Mutants of a minibinder against a CesD/SycD/LcrH family chaperone

The target was a type III secretion system chaperone of the CesD/SycD/LcrH family, from Burkholderiales; the sequence may represent one domain of the protein. The site was a mostly helical surface, with aromatic and aliphatic side chains lying among polar and charged ones.

Target sequence: MQQAPQPLAGNPPVTAGDPEVERFIQGALRQAGSELAQPRPPEFVDPQAETEMREQMYGVAVGLCDAENFMQAAPLAMSLAINSPYDPRYYFLTGRAFQRLGAFNIAQTFYEHSMRNGESALACYRLAECLAAQGQAQQSIAHFDRSFELGRESGDHVALQDSALAAIERVRQQSMNKGPSI

Starting binder, 63 residues: MEEYKELLEKFEEYLKKAPELYDELTSNSNNSKDLKILKRIFTIMIKHAKIKKKFKELKFREK

The two are predicted to dock like this:
Amino acid sequence: MQQAPQPLAGNPPVTAGDPEVERFIQGALRQAGSELAQPRPPEFVDPQAETEMREQMYGVAVGLCDAENFMQAAPLAMSLAINSPYDPRYYFLTGRAFQRLGAFNIAQTFYEHSMRNGESALACYRLAECLAAQGQAQQSIAHFDRSFELGRESGDHVALQDSALAAIERVRQQSMNKGPSI
Amino acid sequence: MEEYKELLEKFEEYLKKAPELYDELTSNSNNSKDLKILKRIFTIMIKHAKIKKKFKELKFREK
């Protein structure tokens, strides 16, 4: 028996389907856009205090990921990424959370954004994993190869490089075994 | 306690760019499982921001 509950702690009804969740999101985004368009007095923001707050938020999000609470880590990391688009750590952490939740296409997008201003061997590696999970063997192999080359160029430790080469072979074998049907 | 309160205030600020990201992510993905997870995460983010805003409004009325 579903009552019309007051907004509680921010949780949606458990039995709500995708259409009800979508209406909630769209309504909230429309209302937030309307409220943000209203004029506000300027606020002073201490740049050092802002940086310290972002570092504390990042630490909380990392801690949630370490505790395998990806459902709570992702909204925090994503908020950081939206408001600090030039720090690749926030997009990368968000991608990690979505990857661990099994949302590989979403994770791919976040990993790609994390590399907009510079490639990362680890981000390429994680992107390749997401592509492989989506069945995109050729793209996956290309990104594992790029991860290997980036690690080699930077002189970083060989463990990631070895993992990339092993992953290329694994993806090739899986692609050959599945055949053309999938 | 005080760190959590400040984090909630930052969620409100971060949501002003959220519609553009939501449109990008939903346009780029056609996997229904991925989109379900994305929508739950956006719902969590939005609800944290709305709770903080409603609490501030109630405090202003009492004062």

All structures and outcomes described here were computed, and none was measured in an experiment.

In the starting model, the binder's third helix lay against target residues M71, A74, P75, M78, F98 and I106, and also met F24 and I25 nearer the target's N terminus. Its second helix reached target L29, T109, F110 and H113, while its first helix touched target M53, M57, S79 and N83. A script chose the changes, and each mutant was built from the running best and compared with it.

1. L38E placed a glutamate in helix 3, where the leucine had rested against target F98 and I106. The change seemed to diminish predicted affinity and was dropped. The mutant had no dependable bound position, so no contacts could be assigned to E38. Most likely this nonpolar patch suited the leucine, and a carboxylate would have had to shed water there without gaining a partner for its charge.

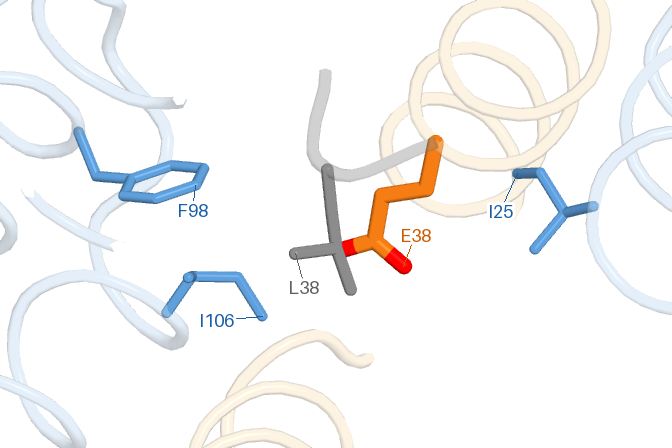
L38E near target I25, F98 and I106, with the mutant laid onto the earlier pose, the old side chain in gray, the new one in orange and target residues in blue. Only one of the repeated predictions is pictured each time, with dashes for its possible hydrogen bonds; the text follows the consensus of the predictions, so the two can differ.

2. E6D and L38M were made together. Binder E6, in helix 1, had touched target M53, and L38 had lain against target F98 and I106. In the prediction, this mutant looked like a worse binder than the running best, and neither change was kept. It could not be placed reliably on the target. Methionine is nonpolar but unbranched and flexible, so position 38 may have needed leucine's shape as well as its hydrophobicity, although the shorter side chain at position 6 could also have been responsible.

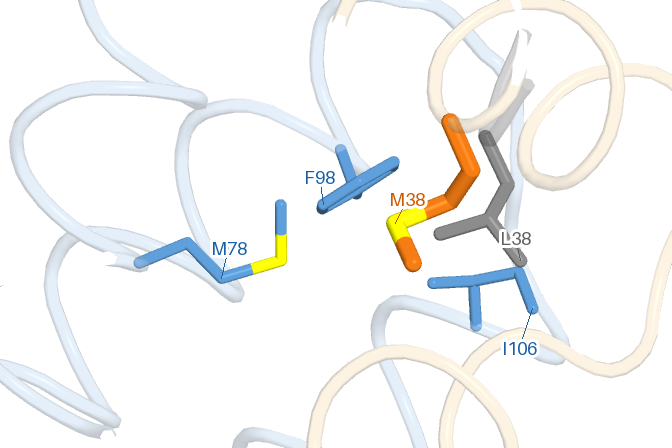
L38M, laid onto the earlier pose, with target M78, F98 and I106.

3. K33L and I46L both fell in helix 3. K33 had only grazed target L101, whereas I46 had sat against target F24, I25 and A28. The pair weakened predicted binding and was discarded. No well-defined complex emerged. Moving the branch point at position 46 may have spoiled a close fit, or removing the lysine's charge may have mattered; the two effects could not be separated.

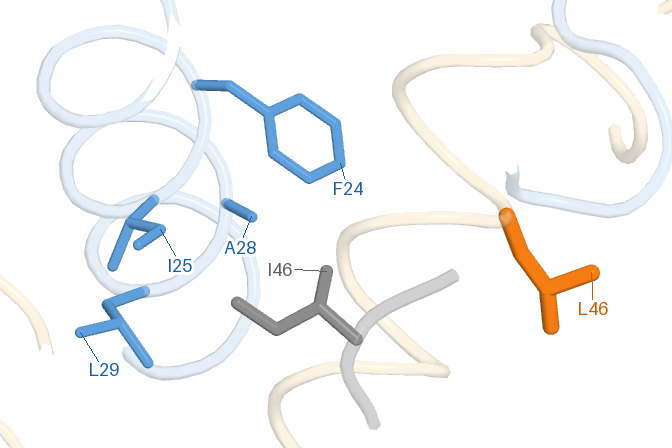
I46L, overlaid on the earlier pose, with target F24, I25, A28 and L29.

4. Y22M replaced a helix 2 tyrosine that had hydrogen bonded to target E22 and made contact with that residue, I25 and L29. In the presence of Y22M, modelled binding to the target appeared diminished, so the tyrosine stayed. The mutant's placement was too uncertain for contacts to be read. Methionine has neither a hydroxyl nor a broad, rigid ring, and either feature could have helped to seat the starting design.

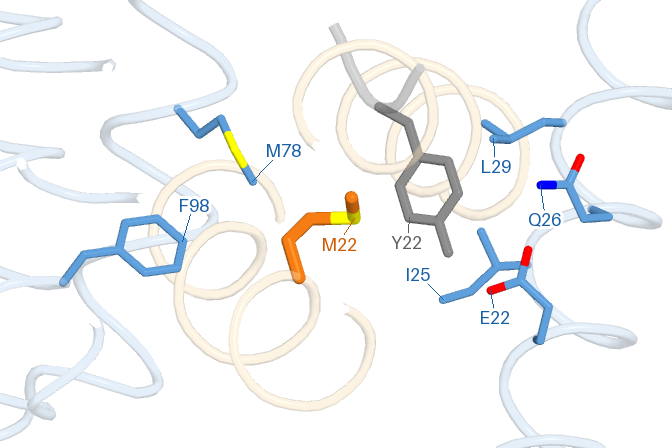
Y22M, laid onto the earlier pose, with target E22, I25, Q26, L29, M78 and F98.

5. D34V altered a residue early in helix 3, where the aspartate had touched target A103 and hydrogen bonded to the backbone of target F104 and N105. When it came to D34V, computed binding got worse, and the change was not retained. The model settled on no trustworthy arrangement. A carboxylate can accept hydrogen bonds from exposed backbone amides and a valine side chain cannot, so the change probably removed a polar anchor.

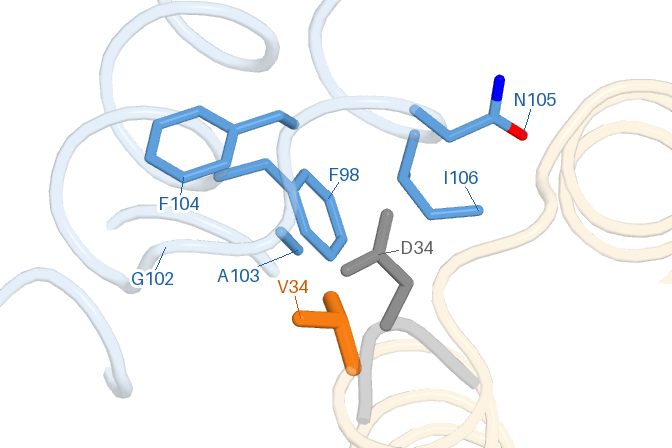
D34V, overlaid on the earlier pose, with target F98 and G102 through I106.

6. E13A trimmed a helix 1 glutamate that had made only glancing contact with target N83. E13A seemed to lower the expected affinity, leaving the starting design as the running best. The bound geometry was uncertain, and the loss of so marginal a contact did not explain the result.

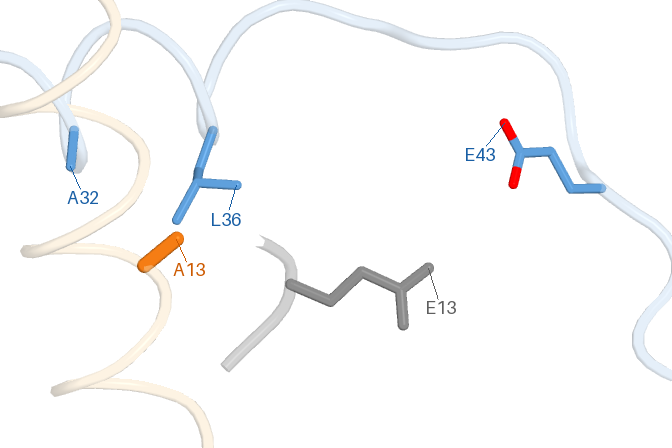
E13A, laid onto the earlier pose, with target A32, L36 and E43.

7. K17R and N28L changed the loops on either side of helix 2. K17 had leaned on target I82, and N28 had just brushed target N105 and T109. The mutant was predicted to be a worse binder than the running best and was set aside. Its contacts could not be established. Leucine may have been a poor neighbor for the polar side chains beside position 28, but the bulkier head of arginine at position 17 was also a possible cause.

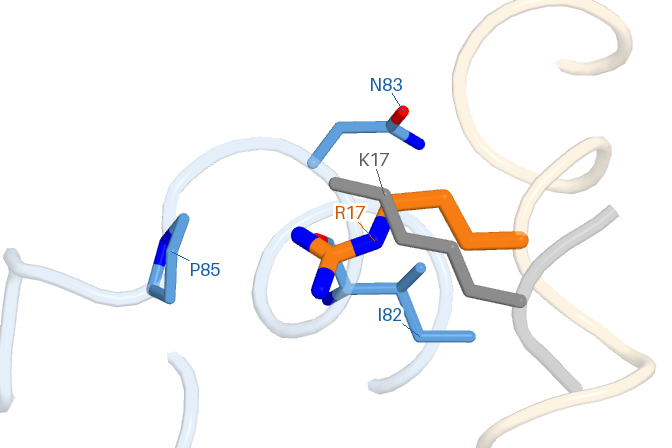
K17R with target I82, N83 and P85.

8. T43L and K53N were combined in helix 3. T43 had contacted target P12 and F24, and K53 had formed a salt bridge with target E35. Together they weakened computed binding, and both were dropped. No reliable binding mode was found. The larger leucine might have crowded its neighbors, and asparagine could not keep the ion pair, but this mutant did not show whether either effect mattered.

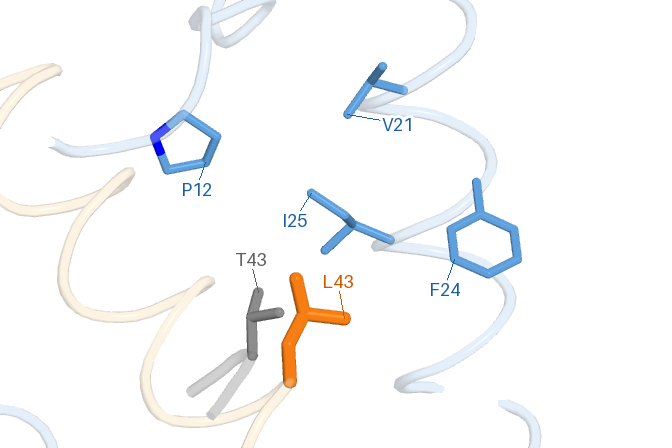
T43L with target P12, V21, F24 and I25.

9. S32E put a glutamate at the start of helix 3, where the serine had made no consistent contact with the target. With S32E present, predicted binding appeared enhanced, and this mutant became the running best. E32 had no consistent target partner either, so the contacts did not account for the gain. One possibility was an effect within the binder, since a negative charge near the N terminus of a helix tends to stabilize it.

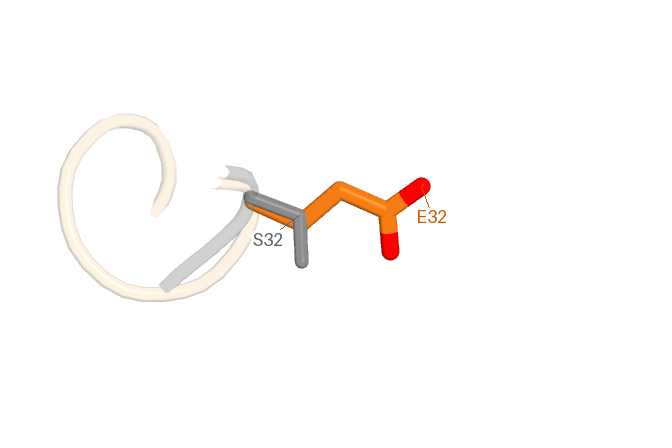
S32E, with no target residue near enough to be drawn.

10. L15F and I41V were added to the S32E design. L15, at the end of helix 1, had lightly touched target I82 and N83, while I41 in helix 3 had pressed against target M71, A74, P75 and F98. With this pair, modelled binding got better, and both changes were carried forward. F15 now lay against target A32 and L36, and V41 kept target A74, P75 and F98 while giving up M71. The ring may have supplied useful nonpolar surface, or the smaller valine may have let helix 3 sit more comfortably. Neither change could be credited alone.

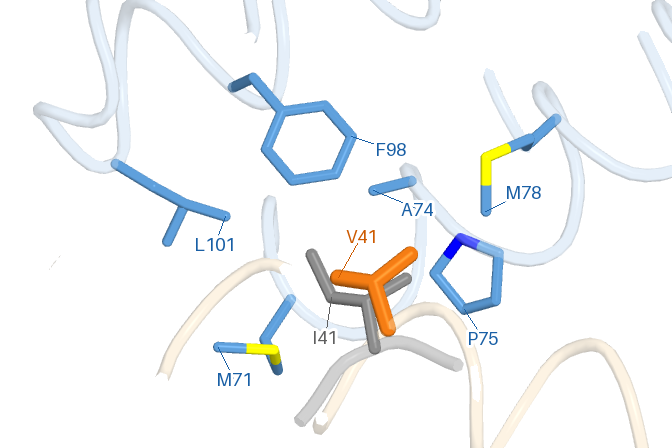
I41V with target M71, A74, P75, M78, F98 and L101.

11. F60M replaced a phenylalanine near the end of helix 3 that had no persistent target contact. The change seemed to diminish computed affinity and was not kept. M60 grazed target E43, the binder shifted on the target, and binder Y22 no longer packed against target E22. The effect was presumably indirect, perhaps because the ring had helped to hold the binder's own helices in place.

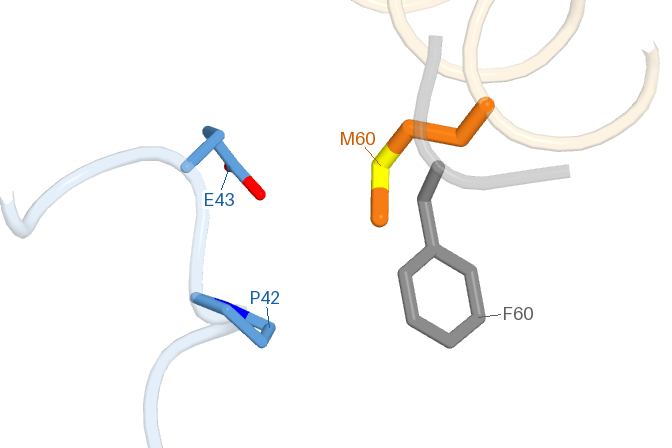
F60M with target P42 and E43, the old binder laid onto the new pose.

12. I44R introduced an arginine midway along helix 3, where the isoleucine had rested on target P75. In the model, the I44R mutant looked like a worse binder than the running best, so isoleucine was retained. R44 reached target M71 as well as P75, and the binder moved. Binder D34 gained contact with target I106, but binder F15 left target A32, and binder Y22 lost both its hydrogen bond and its packing with target E22. A long, charged side chain probably fitted this nonpolar spot poorly, despite the contacts it added.

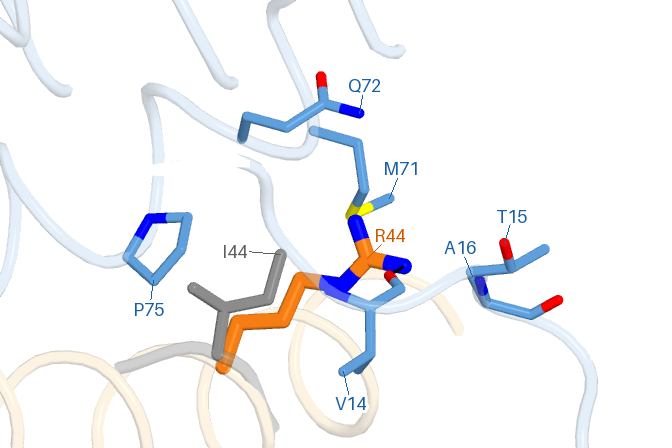
I44R with target V14, T15, A16, M71, Q72 and P75.

13. Y4E changed a tyrosine early in helix 1 that had lain against target V45 in the running best. Y4E weakened predicted binding and was discarded. E4 found no lasting partner on the target, the binder was displaced, and the packing of binder Y22 against target E22 was lost. Glutamate probably could not replace the ring's nonpolar contact, and it also added negative charge to an already acidic stretch of the binder.

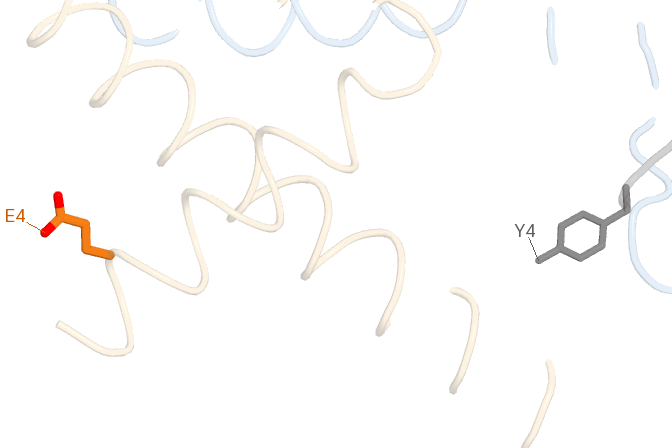
Y4E, with the old binder laid onto the new pose and no target residue near enough to be drawn.

14. K53V exchanged the helix 3 lysine that formed a salt bridge with target E35 for a valine. In the presence of K53V, computed binding appeared essentially unaffected, and the running best kept its lysine. V53 made no regular contact with the target. The salt bridge therefore seemed to contribute little, as is common for ion pairs exposed to water. This cast some suspicion on T43L in mutant 8, although both the background and the replacement at position 53 had been different there.

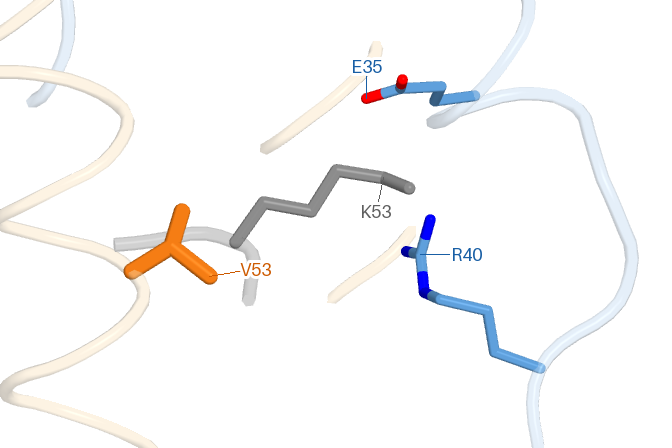
K53V with target E35 and R40.

15. E12R reversed the charge of a helix 1 residue that had rested against target L36. When it came to E12R, predicted binding got better, and the change was kept. R12 itself held no stable contact with the target, but the binder settled into a different position. Binder F15 left target A32 and met M78 and I82, and binder K17 gained target N83. Binder L21 lost target I82, and binder Y22 lost its hydrogen bond to target E22. The benefit may have come from seating the F15 ring on the nonpolar patch beside helix 3, though the contacts did not reveal why the charge reversal led there.

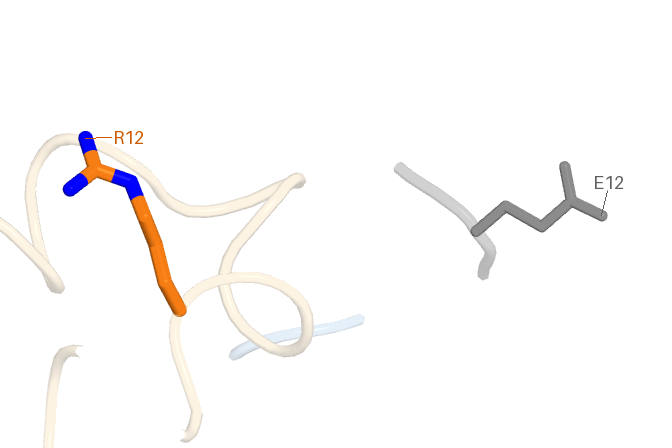
E12R, with the old binder overlaid on the new pose and no target residue close enough to be shown.

The best design overall carried E12R, L15F, S32E and I41V. It was predicted to be a far better binder than the starting design, and its interface was modelled with confidence.

Final binder sequence: MEEYKELLEKFREYFKKAPELYDELTSNSNNEKDLKILKRVFTIMIKHAKIKKKFKELKFREK

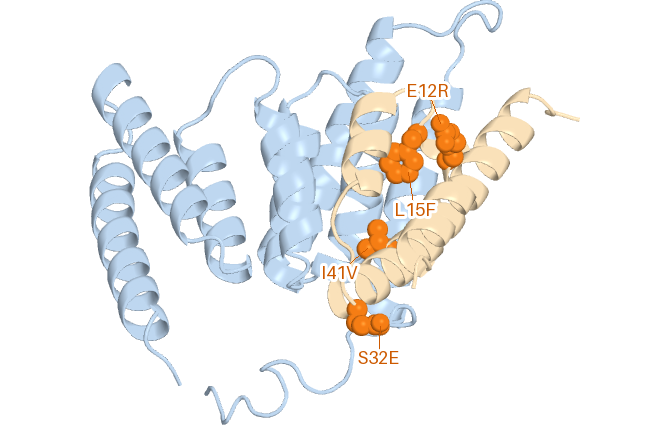
The whole final complex, with the target in pale blue, the binder in pale orange and the side chains changed by E12R, L15F, S32E and I41V as orange spheres.

The predictions favored a nonpolar face on helix 3 as the core of the interface. Binder I37 and L38 covered the patch formed by target F98, L101, A103 and I106, while V41, F42, I44 and M45 lay across target M71, A74, P75, M78 and S79, with V41 also reaching F98. Beside them, the aromatic binder F15 met target M78 and I82, and binder L21 and L25 gathered around target F110. Farther along helix 3, H48 and I51 rested on target L29, and F55 on target R30. Many of these positions were never varied, so their roles were inferred from the model alone, and F15 and V41 were favored only as a pair.

Around that core, the predictions favored polar side chains with matching partners. The best supported was the aspartate at binder position 34, which in the final model hydrogen bonded to the backbone of target N105 and I106. Binder N28 hydrogen bonded to target N105 and T109, and binder E20 paired with target R116. Binder E24 hydrogen bonded to target H113, although it also lay near the like charge of target E112. Glutamate at binder position 32 and arginine at 12 each helped without a steady contact of their own, whereas the salt bridge from binder K53 appeared dispensable.

The predictions argued against charged side chains at the nonpolar binder positions 38 and 44, and against a nonpolar replacement for D34. They also disfavored the tested replacements of binder Y4, E13, Y22 and F60, even though none of these was among the final interface contacts. Mutants containing the conservative L38M or I46L fared worse too, though each carried a second change. Overall, the models favored a closely fitted hydrophobic face with a hydrogen-bonding aspartate at its edge, and changes outside that face could still alter how it sat on the target.